Recognition of a Rieske Domain by a Minibinder

A methionine in a surface loop, flanked by a histidine and a leucine, was the most distinctive residue of the site. The target was a Rieske domain-containing protein from Chloroflexota, possibly a single domain of it, and its partner was a designed minibinder of 71 residues. All structures and binding effects described here were computed rather than measured, and they may be mistaken.

Target sequence: MSATKVWVRICALEELPVGRAVNVHINNQRLVIGRCGERAYVTQGYCTHMLYALKDAKIADCTITCNLHGAQFDLRDGSVQAWVTPITDEIRERKPLRVYETEVRDGIVYLAWNAESAEKVRVRLS

Starting binder sequence: QLTVRAPRARAERYLRRQLGPAARLRDDGTYEVGGRVRRMPMEVRDGVVTFYFESDMPDAARELVRQLRRV

Predicted structure:
């Protein structure tokens, strides 16, 4: 059994709301997807600070903001743009979000995934 | 739902690592930092803290296990 990079259809770009993250399940794993202009970005479904779910997190200027402590990440590469807001100097580790590769083709968002084949990957938005 | 459990002392060290040395775990499953009390999906009972995750977040639960081992 060999996994390889496959392109998995997620949704039409027009289905994604502007300004907030939406859950996308790949098999049984919850990720989030967010729209930024004519692109869509998929990241891990939880904030790296305290593992809070990113569903419905606000997106502005390609930056996703976690609702719990206000950590902000660039959707394009996961990089930390702002860190947590009951701030202490002792909070030193600022972990980026894991970001997955996507493409938009004819208005449809595709996600790169490692699987035997695309039809074996289950996708659900919620 | 998924759970991750830790002794109260370890859970409190974790909270202090993530929120600063002034963070305090409360018996009702809330925490306090900077004069603010906030709730997280956790429960404190009999000296054990249980963290709750939805069943579709196994990678977050696994990450918490790794982080708890470091405190």
């Amino acid at each position: 059994m060999s996994a390889t990079k496959v392109w998995v259809r997620i949704c039409a770009l027009e289905e994604l709301p502007v300004g907030r993250a939406v859950n996308v399940h790949i098999n049984n794993q919850r990720l989030v997807i967010g729209r930024c202009g004519e692109r869509a970005y998929v990241t891990q479904g939880y904030c790296t600070h305290m593992l809070y779910a990113l569903k419905d997190a606000k997106i502005a200027d390609c930056t996703i903001t976690c609702n719990l402590h206000g950590a902000q990440f660039d959707l394009r590469d996961g990089s930390v743009q702002a860190w947590v807001t009951p701030i202490t100097d002792e909070i030193r580790e600022r972990k980026p979000l894991r970001v997955y590769e996507t493409e938009v083709r004819d208005g449809i968002v595709y996600l790169a995934w490692n699987a035997e084949s695309a039809e074996k990957v289950r996708v659900r938005l919620s | 739902q998924l759970t991750v459990r830790a002794p109260r002392a370890r859970a409190e060290r974790y909270l202090r690592r993530q929120l600063g040395p002034a963070a305090r775990l409360r018996d009702d499953g809330t925490y306090e930092v900077g004069g603010r009390v906030r709730r997280m999906p956790m429960e404190v009972r009999d000296g054990v803290v249980t963290f709750y995750f939805e069943s579709d977040m196994p990678d977050a639960a696994r990450e918490l296990v790794r982080q708890l081992r470091r405190v």

In the starting model, the binder's Tyr14, Gln18, Leu19 and Met40 gathered around that methionine, Met50. The neighboring Leu51 met the binder's Phe53, Glu63 and Leu64, while the target's Arg30 formed salt bridges with the binder's Glu54 and Asp56. Each design carried a single mutation and was compared with the baseline, the best design up to that point, which at first was the starting binder.

For the mutation of leucine 64 to tyrosine, the predicted strength of binding shrank. In the binder's second helix, Leu64 had rested against the target's Leu51. Tyrosine kept that contact, and the binder's Met57 newly reached the target's Tyr46. The contacts did not account for the loss, though a rigid ring may have fitted less well than a leucine. The mutation was dropped.

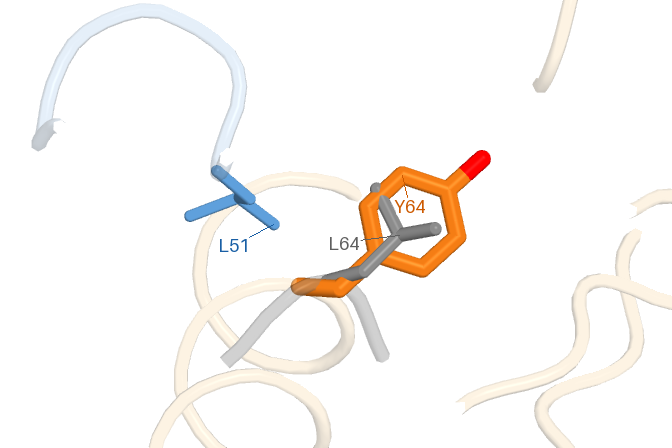
Leucine 64 to tyrosine beside the target's Leu51, with the old side chain gray, the new one orange and target residues blue. The close-ups each come from a single predicted structure, whose polar contacts are dashed; only those that persist from model to model count as bonds in the text.

Upon mutation of tyrosine 31 to isoleucine, the complex was predicted to form less readily. From the binder's third strand, Tyr31 had made a hydrogen bond to the target's His69. Isoleucine, shorter and without a hydroxyl, made no lasting contact, and the binder's Leu19 also lost touch with His69. The weakened grip on this histidine was the likely cause, and tyrosine stayed.

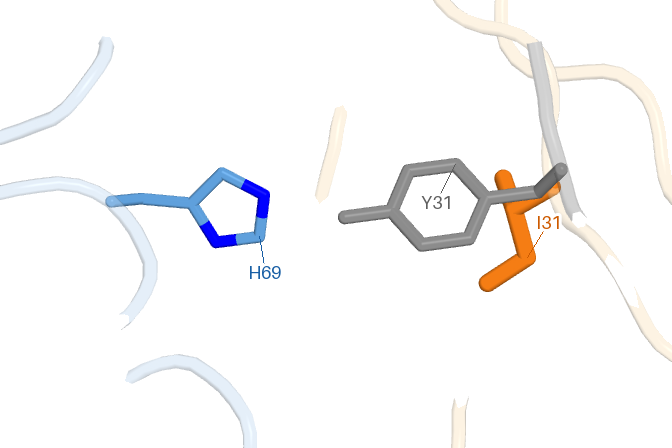
Tyrosine 31 to isoleucine, with the target's His69.

With aspartate 59 changed to phenylalanine, modelled recognition of the target was poorer than in the baseline. Asp59, in the second helix, had lain against the target's Tyr46. The phenylalanine did not pair with that aromatic ring and instead met the target's Gln29, a polar partner that probably offered little in exchange. Aspartate was retained.

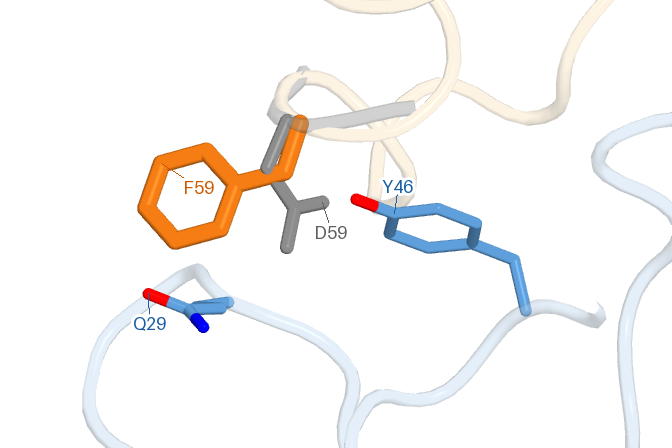
Aspartate 59 to phenylalanine, with the target's Gln29 and Tyr46.

Changing phenylalanine 53 to histidine loosened the binder's predicted hold. Phe53, on the sixth strand, had covered part of the target's Leu51, whereas the smaller, more polar histidine made no steady contact. The binder's Met57 gained a contact with the target's Tyr46, but this apparently could not replace the nonpolar packing. The mutation was set aside.

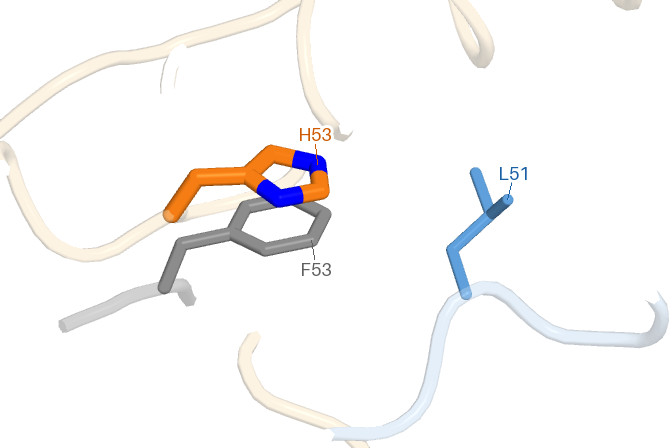
Phenylalanine 53 to histidine, with the target's Leu51.

The design mutating arginine 70 to tryptophan was predicted to bind more loosely than the baseline. Arg70, at the end of the second helix, had placed its positive charge near the target's Lys95. Tryptophan removed that potential repulsion and found no partner of its own. These contacts left the result unexplained, and arginine remained.

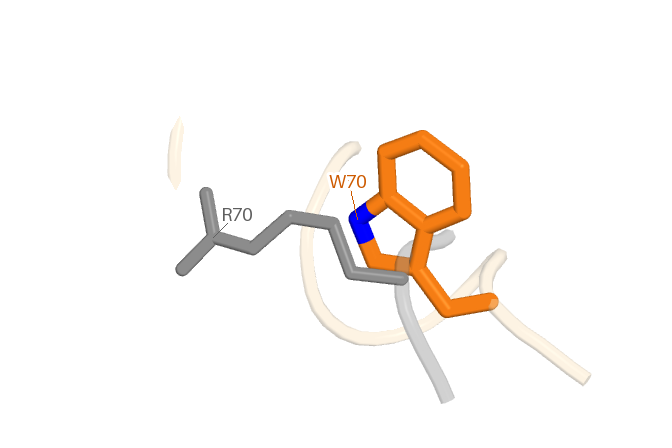
Arginine 70 to tryptophan, with the old binder laid onto the new pose and no target residue near enough to draw.

Mutating methionine 57 to valine reduced the computed affinity. From a binder loop, Met57 had touched both Arg30 and Ala53 of the target. Valine reached only Arg30, which suggested that the length and flexibility of methionine were needed to span the two. The baseline was unchanged.

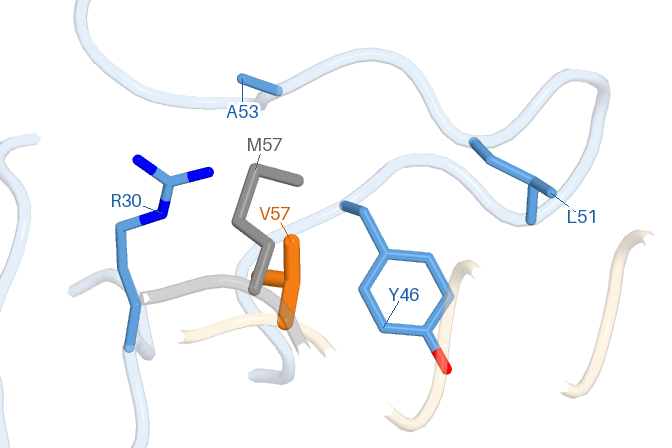
Methionine 57 to valine, with the target's Arg30, Tyr46, Leu51 and Ala53.

For alanine 60 to valine, the expected strength of binding fell. Ala60, in the second helix, had sat against the target's Tyr46. Valine kept this contact and added the target's Leu51, but the binder's Met57 lost the target's Ala53, and its Asp59 lost Tyr46. The extra bulk seemed to gain packing at its neighbors' expense, and it was not adopted.

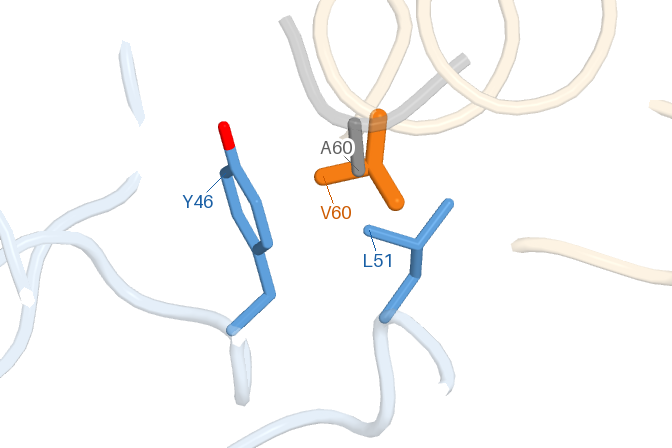
Alanine 60 to valine, with the target's Tyr46 and Leu51.

When glycine 20 was mutated to histidine, the modelled complex formed less readily. Gly20, in the loop after the first helix, had only grazed the target's Thr88 and Ile91. Histidine made no regular contact, and the binder's Arg38 lost its hydrogen bond to the backbone of the target's Leu68. The loop may have relied on a backbone shape that glycine adopts easily. Glycine was kept.

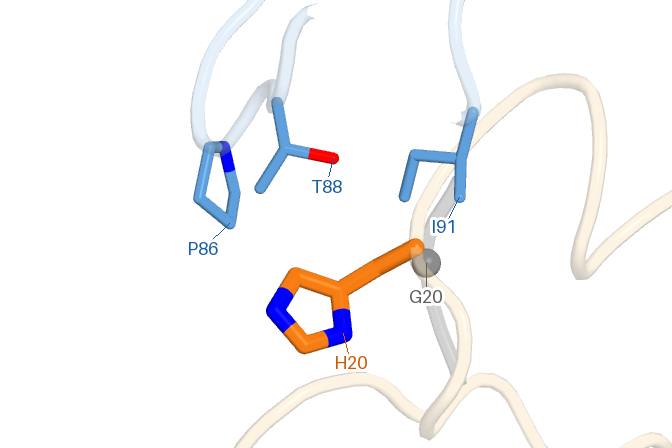
Glycine 20 to histidine, with the target's Pro86, Thr88 and Ile91.

In the design mutating alanine 60 to tryptophan, predicted recognition was far poorer than in the baseline. No reliable bound arrangement emerged, so the new contacts could not be described. The large indole ring probably could not fit where a methyl group had met the target's Tyr46. The mutation was discarded.

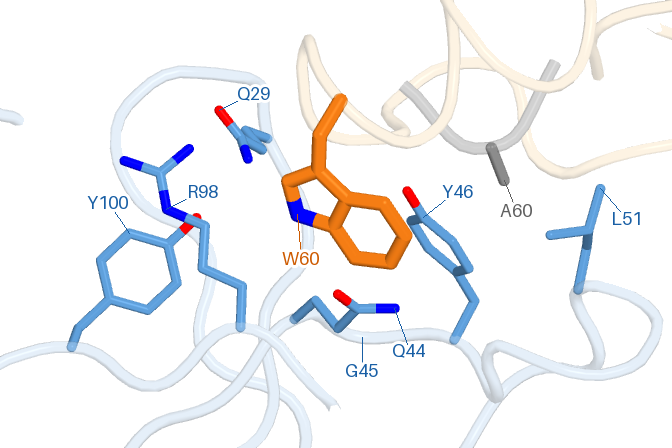
Alanine 60 to tryptophan, laid onto the earlier pose among target residues including Gln29, Tyr46 and Leu51.

The change of alanine 60 to serine left the computed hold looser. Serine merely brushed the target's Tyr46 and Leu51, and the binder's Asp59 also parted from Tyr46. The hydrogen bonds from the binder's Arg38 to the target's Leu68 and from its Asp56 to the target's His25 disappeared. Small size was evidently not enough, and the spot seemed to prefer a nonpolar group. Alanine stayed.

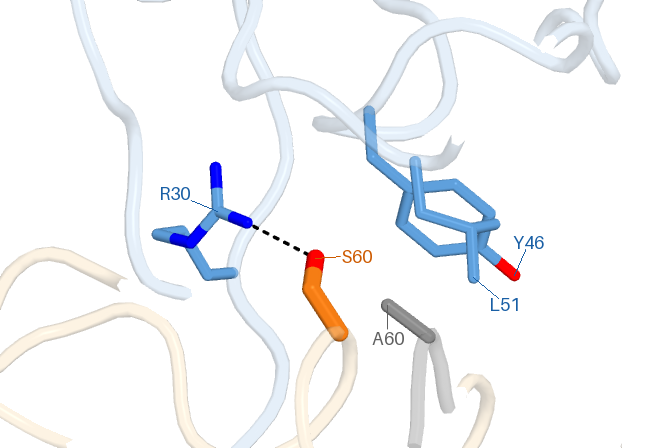
Alanine 60 to serine, with the target's Arg30, Tyr46 and Leu51.

The design carrying alanine 60 to arginine was expected to bind more loosely than the baseline. Arginine lay along the target's Tyr46 and Leu51 and hydrogen-bonded to the Leu51 backbone, but it also brought positive charge close to the target's Arg30. Repulsion and crowding may have outweighed the added contacts. Like the other replacements for Ala60, it was passed over.

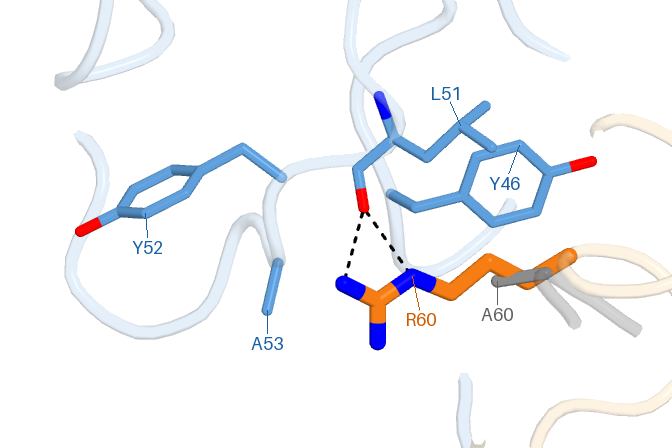
Alanine 60 to arginine, with the target's Tyr46, Leu51, Tyr52 and Ala53.

Introducing the mutation of tyrosine 31 to valine lowered the predicted affinity. As with isoleucine, both the hydrogen bond to the target's His69 and the contact between that histidine and the binder's Leu19 vanished. The binder's Arg38 also released the target's Leu68. Both branched side chains appeared to lack the reach and polar tip of tyrosine, which was retained.

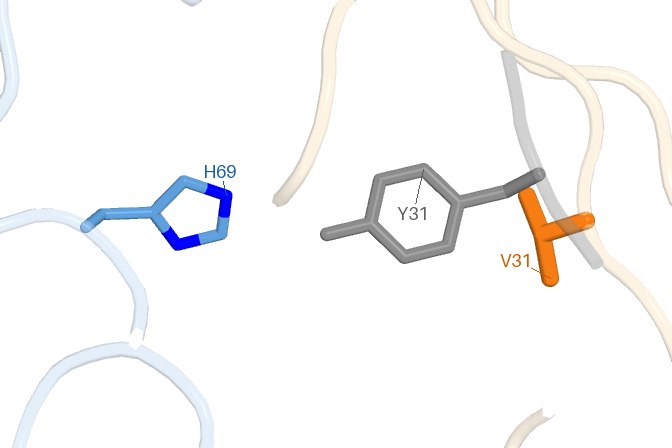
Tyrosine 31 to valine, with the target's His69.

For glutamine 18 to alanine, the modelled strength of binding declined. In the first helix, Gln18 had packed against the target's Met50 and hydrogen-bonded to His49 through both its backbone and its side chain. Alanine preserved only the backbone bond. The binder's Leu19 and Arg38 also lost the target's His69 and Leu68, respectively, so the glutamine probably helped seat this whole region. It stayed in place.

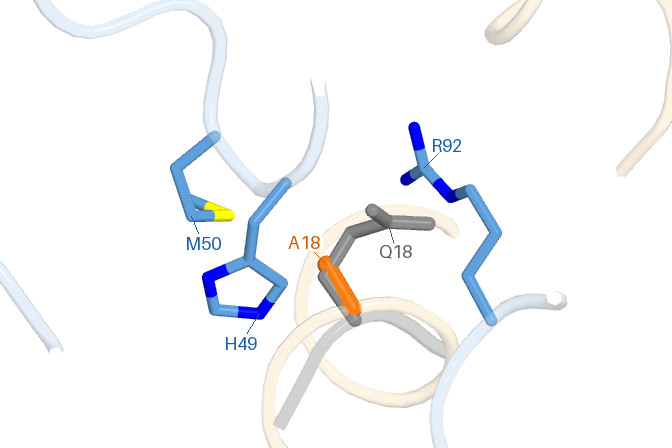
Glutamine 18 to alanine, with the target's His49, Met50 and Arg92.

Upon mutation of aspartate 56 to asparagine, the complex was computed to form less readily. The new amide in this binder loop kept the hydrogen bond to the target's His25, and the backbone pairing with Arg30 survived. However, the salt bridge to Arg30 and the packing against His25 were lost, as was the contact of the binder's Met57 with the target's Ala53. Since the two side chains are similar in shape, charge was the likely difference. Aspartate was kept.

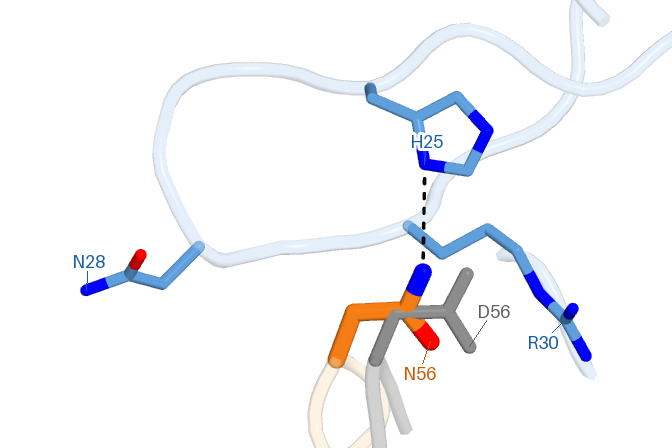
Aspartate 56 to asparagine, with the target's His25, Asn28 and Arg30.

With leucine 64 mutated to asparagine, predicted recognition fell far below that of the baseline. The model gave no trustworthy placement of the binder. A short polar amide was presumably ill suited to the target's Leu51, and it may also have unsettled the binder's own helix. Leucine, favored over tyrosine as well, remained.

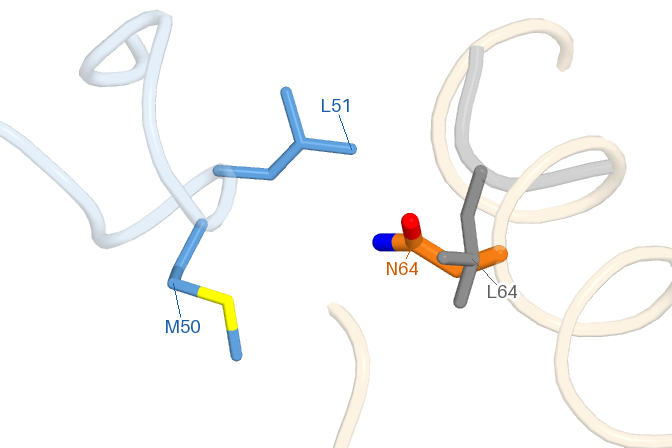
Leucine 64 to asparagine, with the target's Met50 and Leu51.

Changing glutamate 12 to leucine tightened the binder's predicted hold. Neither side chain at this position in the first helix made a steady contact with the target, so the interface offered no explanation. An indirect effect on the helix, which carried Tyr14 and Gln18 to the target's Met50, was possible. This design became the baseline.

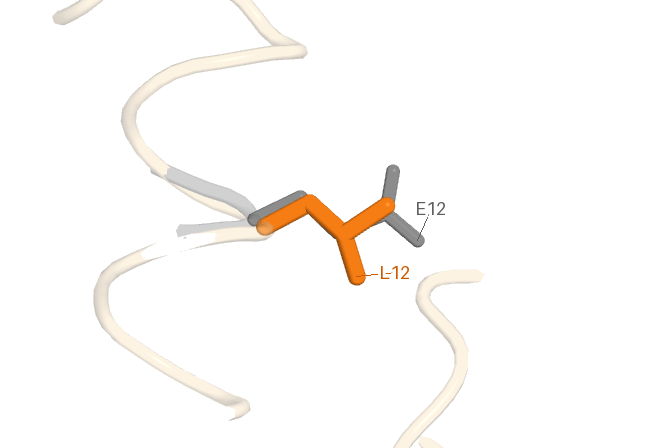
Glutamate 12 to leucine, with no target residue near enough to draw.

The design mutating leucine 15 to histidine was predicted to bind far more loosely than the new baseline. Leu15, in the first helix, had touched the target's Met50 only lightly, yet with histidine no dependable bound structure was obtained. The leucine may have supported the binder's own packing around the methionine, a role for which a polar ring would be poorly suited. The mutation was dropped.

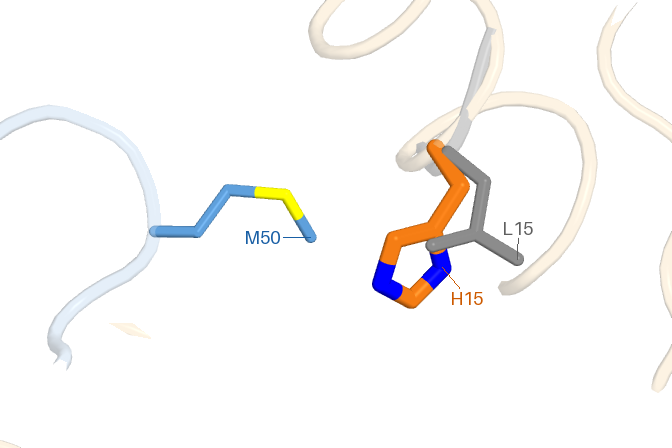
Leucine 15 to histidine, laid onto the earlier pose beside the target's Met50.

Mutating leucine 15 to glutamine reduced the expected affinity. Glutamine skimmed the target's Met50 much as leucine had. Relative to the baseline, the binder even gained a backbone hydrogen bond from Asp56 to the target's Arg30 and a contact from Asp59 to the target's Gln29. The contacts thus did not explain the decline, although both polar replacements pointed to a need for a hydrophobic residue. Leucine stayed.

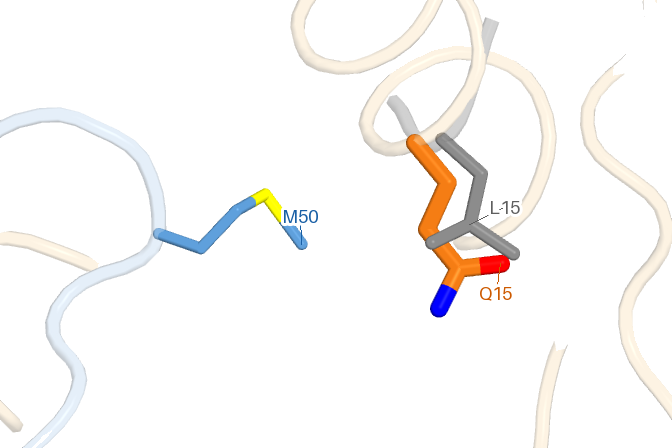
Leucine 15 to glutamine, with the target's Met50.

For arginine 38 to phenylalanine, the predicted strength of binding grew greatly. On the fourth strand, Arg38 had hydrogen-bonded to the backbone of the target's Leu68. Phenylalanine gave up that bond and settled against the target's His69 and Ile87. The binder's Gln18 and Leu19 now packed against the target's His49, its Tyr31 packed against His69, and its Arg70 no longer lay near the target's Lys95. Covering a histidine ring and a nonpolar side chain was probably worth more than a hydrogen bond for which water could compete. The mutation was carried forward.

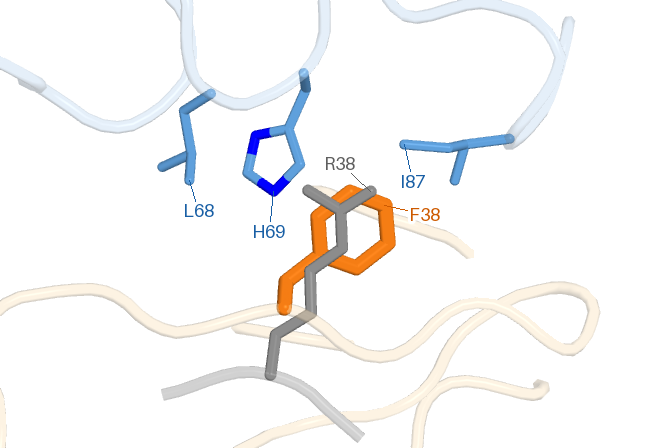
Arginine 38 to phenylalanine, with the target's Leu68, His69 and Ile87.

The best design overall combined glutamate 12 to leucine with arginine 38 to phenylalanine. It was predicted to bind far better than the starting binder, and its interface was modelled with confidence.

Final binder sequence: QLTVRAPRARALRYLRRQLGPAARLRDDGTYEVGGRVFRMPMEVRDGVVTFYFESDMPDAARELVRQLRRV

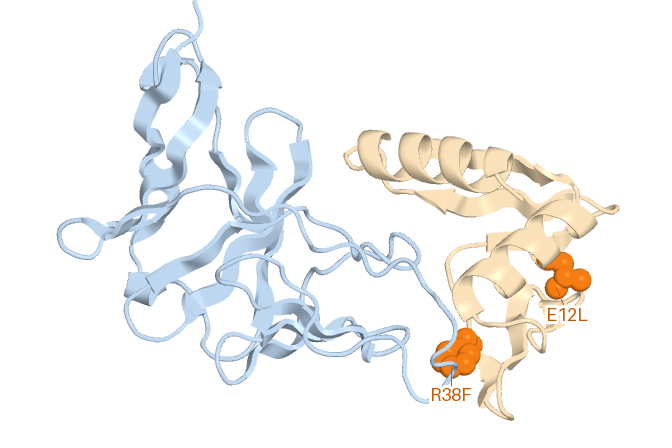
The final complex, with the target pale blue, the binder pale orange and the side chains that differ from the start as orange spheres.

The predictions favored a binder that enclosed the target's Met50 and Leu51 with closely fitting, largely nonpolar groups. Tyr14, Leu19 and Met40 served the methionine in the final model, along with Gln18, whose amide also bonded to the backbone of the target's His49. Leucine was preferred at binder positions 15 and 64, and phenylalanine at 53. The target's His69 was best met by the hydrogen bond of Tyr31 and the ring of Phe38, which joined the binder's Leu19 and Val33 against the target's Ile87.

Elsewhere, the models favored a negative charge at binder position 56 facing the target's Arg30, a long methionine at 57 reaching the target's Ala53, and an alanine at 60 against the target's Tyr46. They also preferred Gly20, Asp59, Arg70 and Leu12, for less clear reasons. They argued against polar replacements at positions 15, 53 and 64, against shortening Gln18, Tyr31 or Met57, and against added bulk, polarity or positive charge at position 60.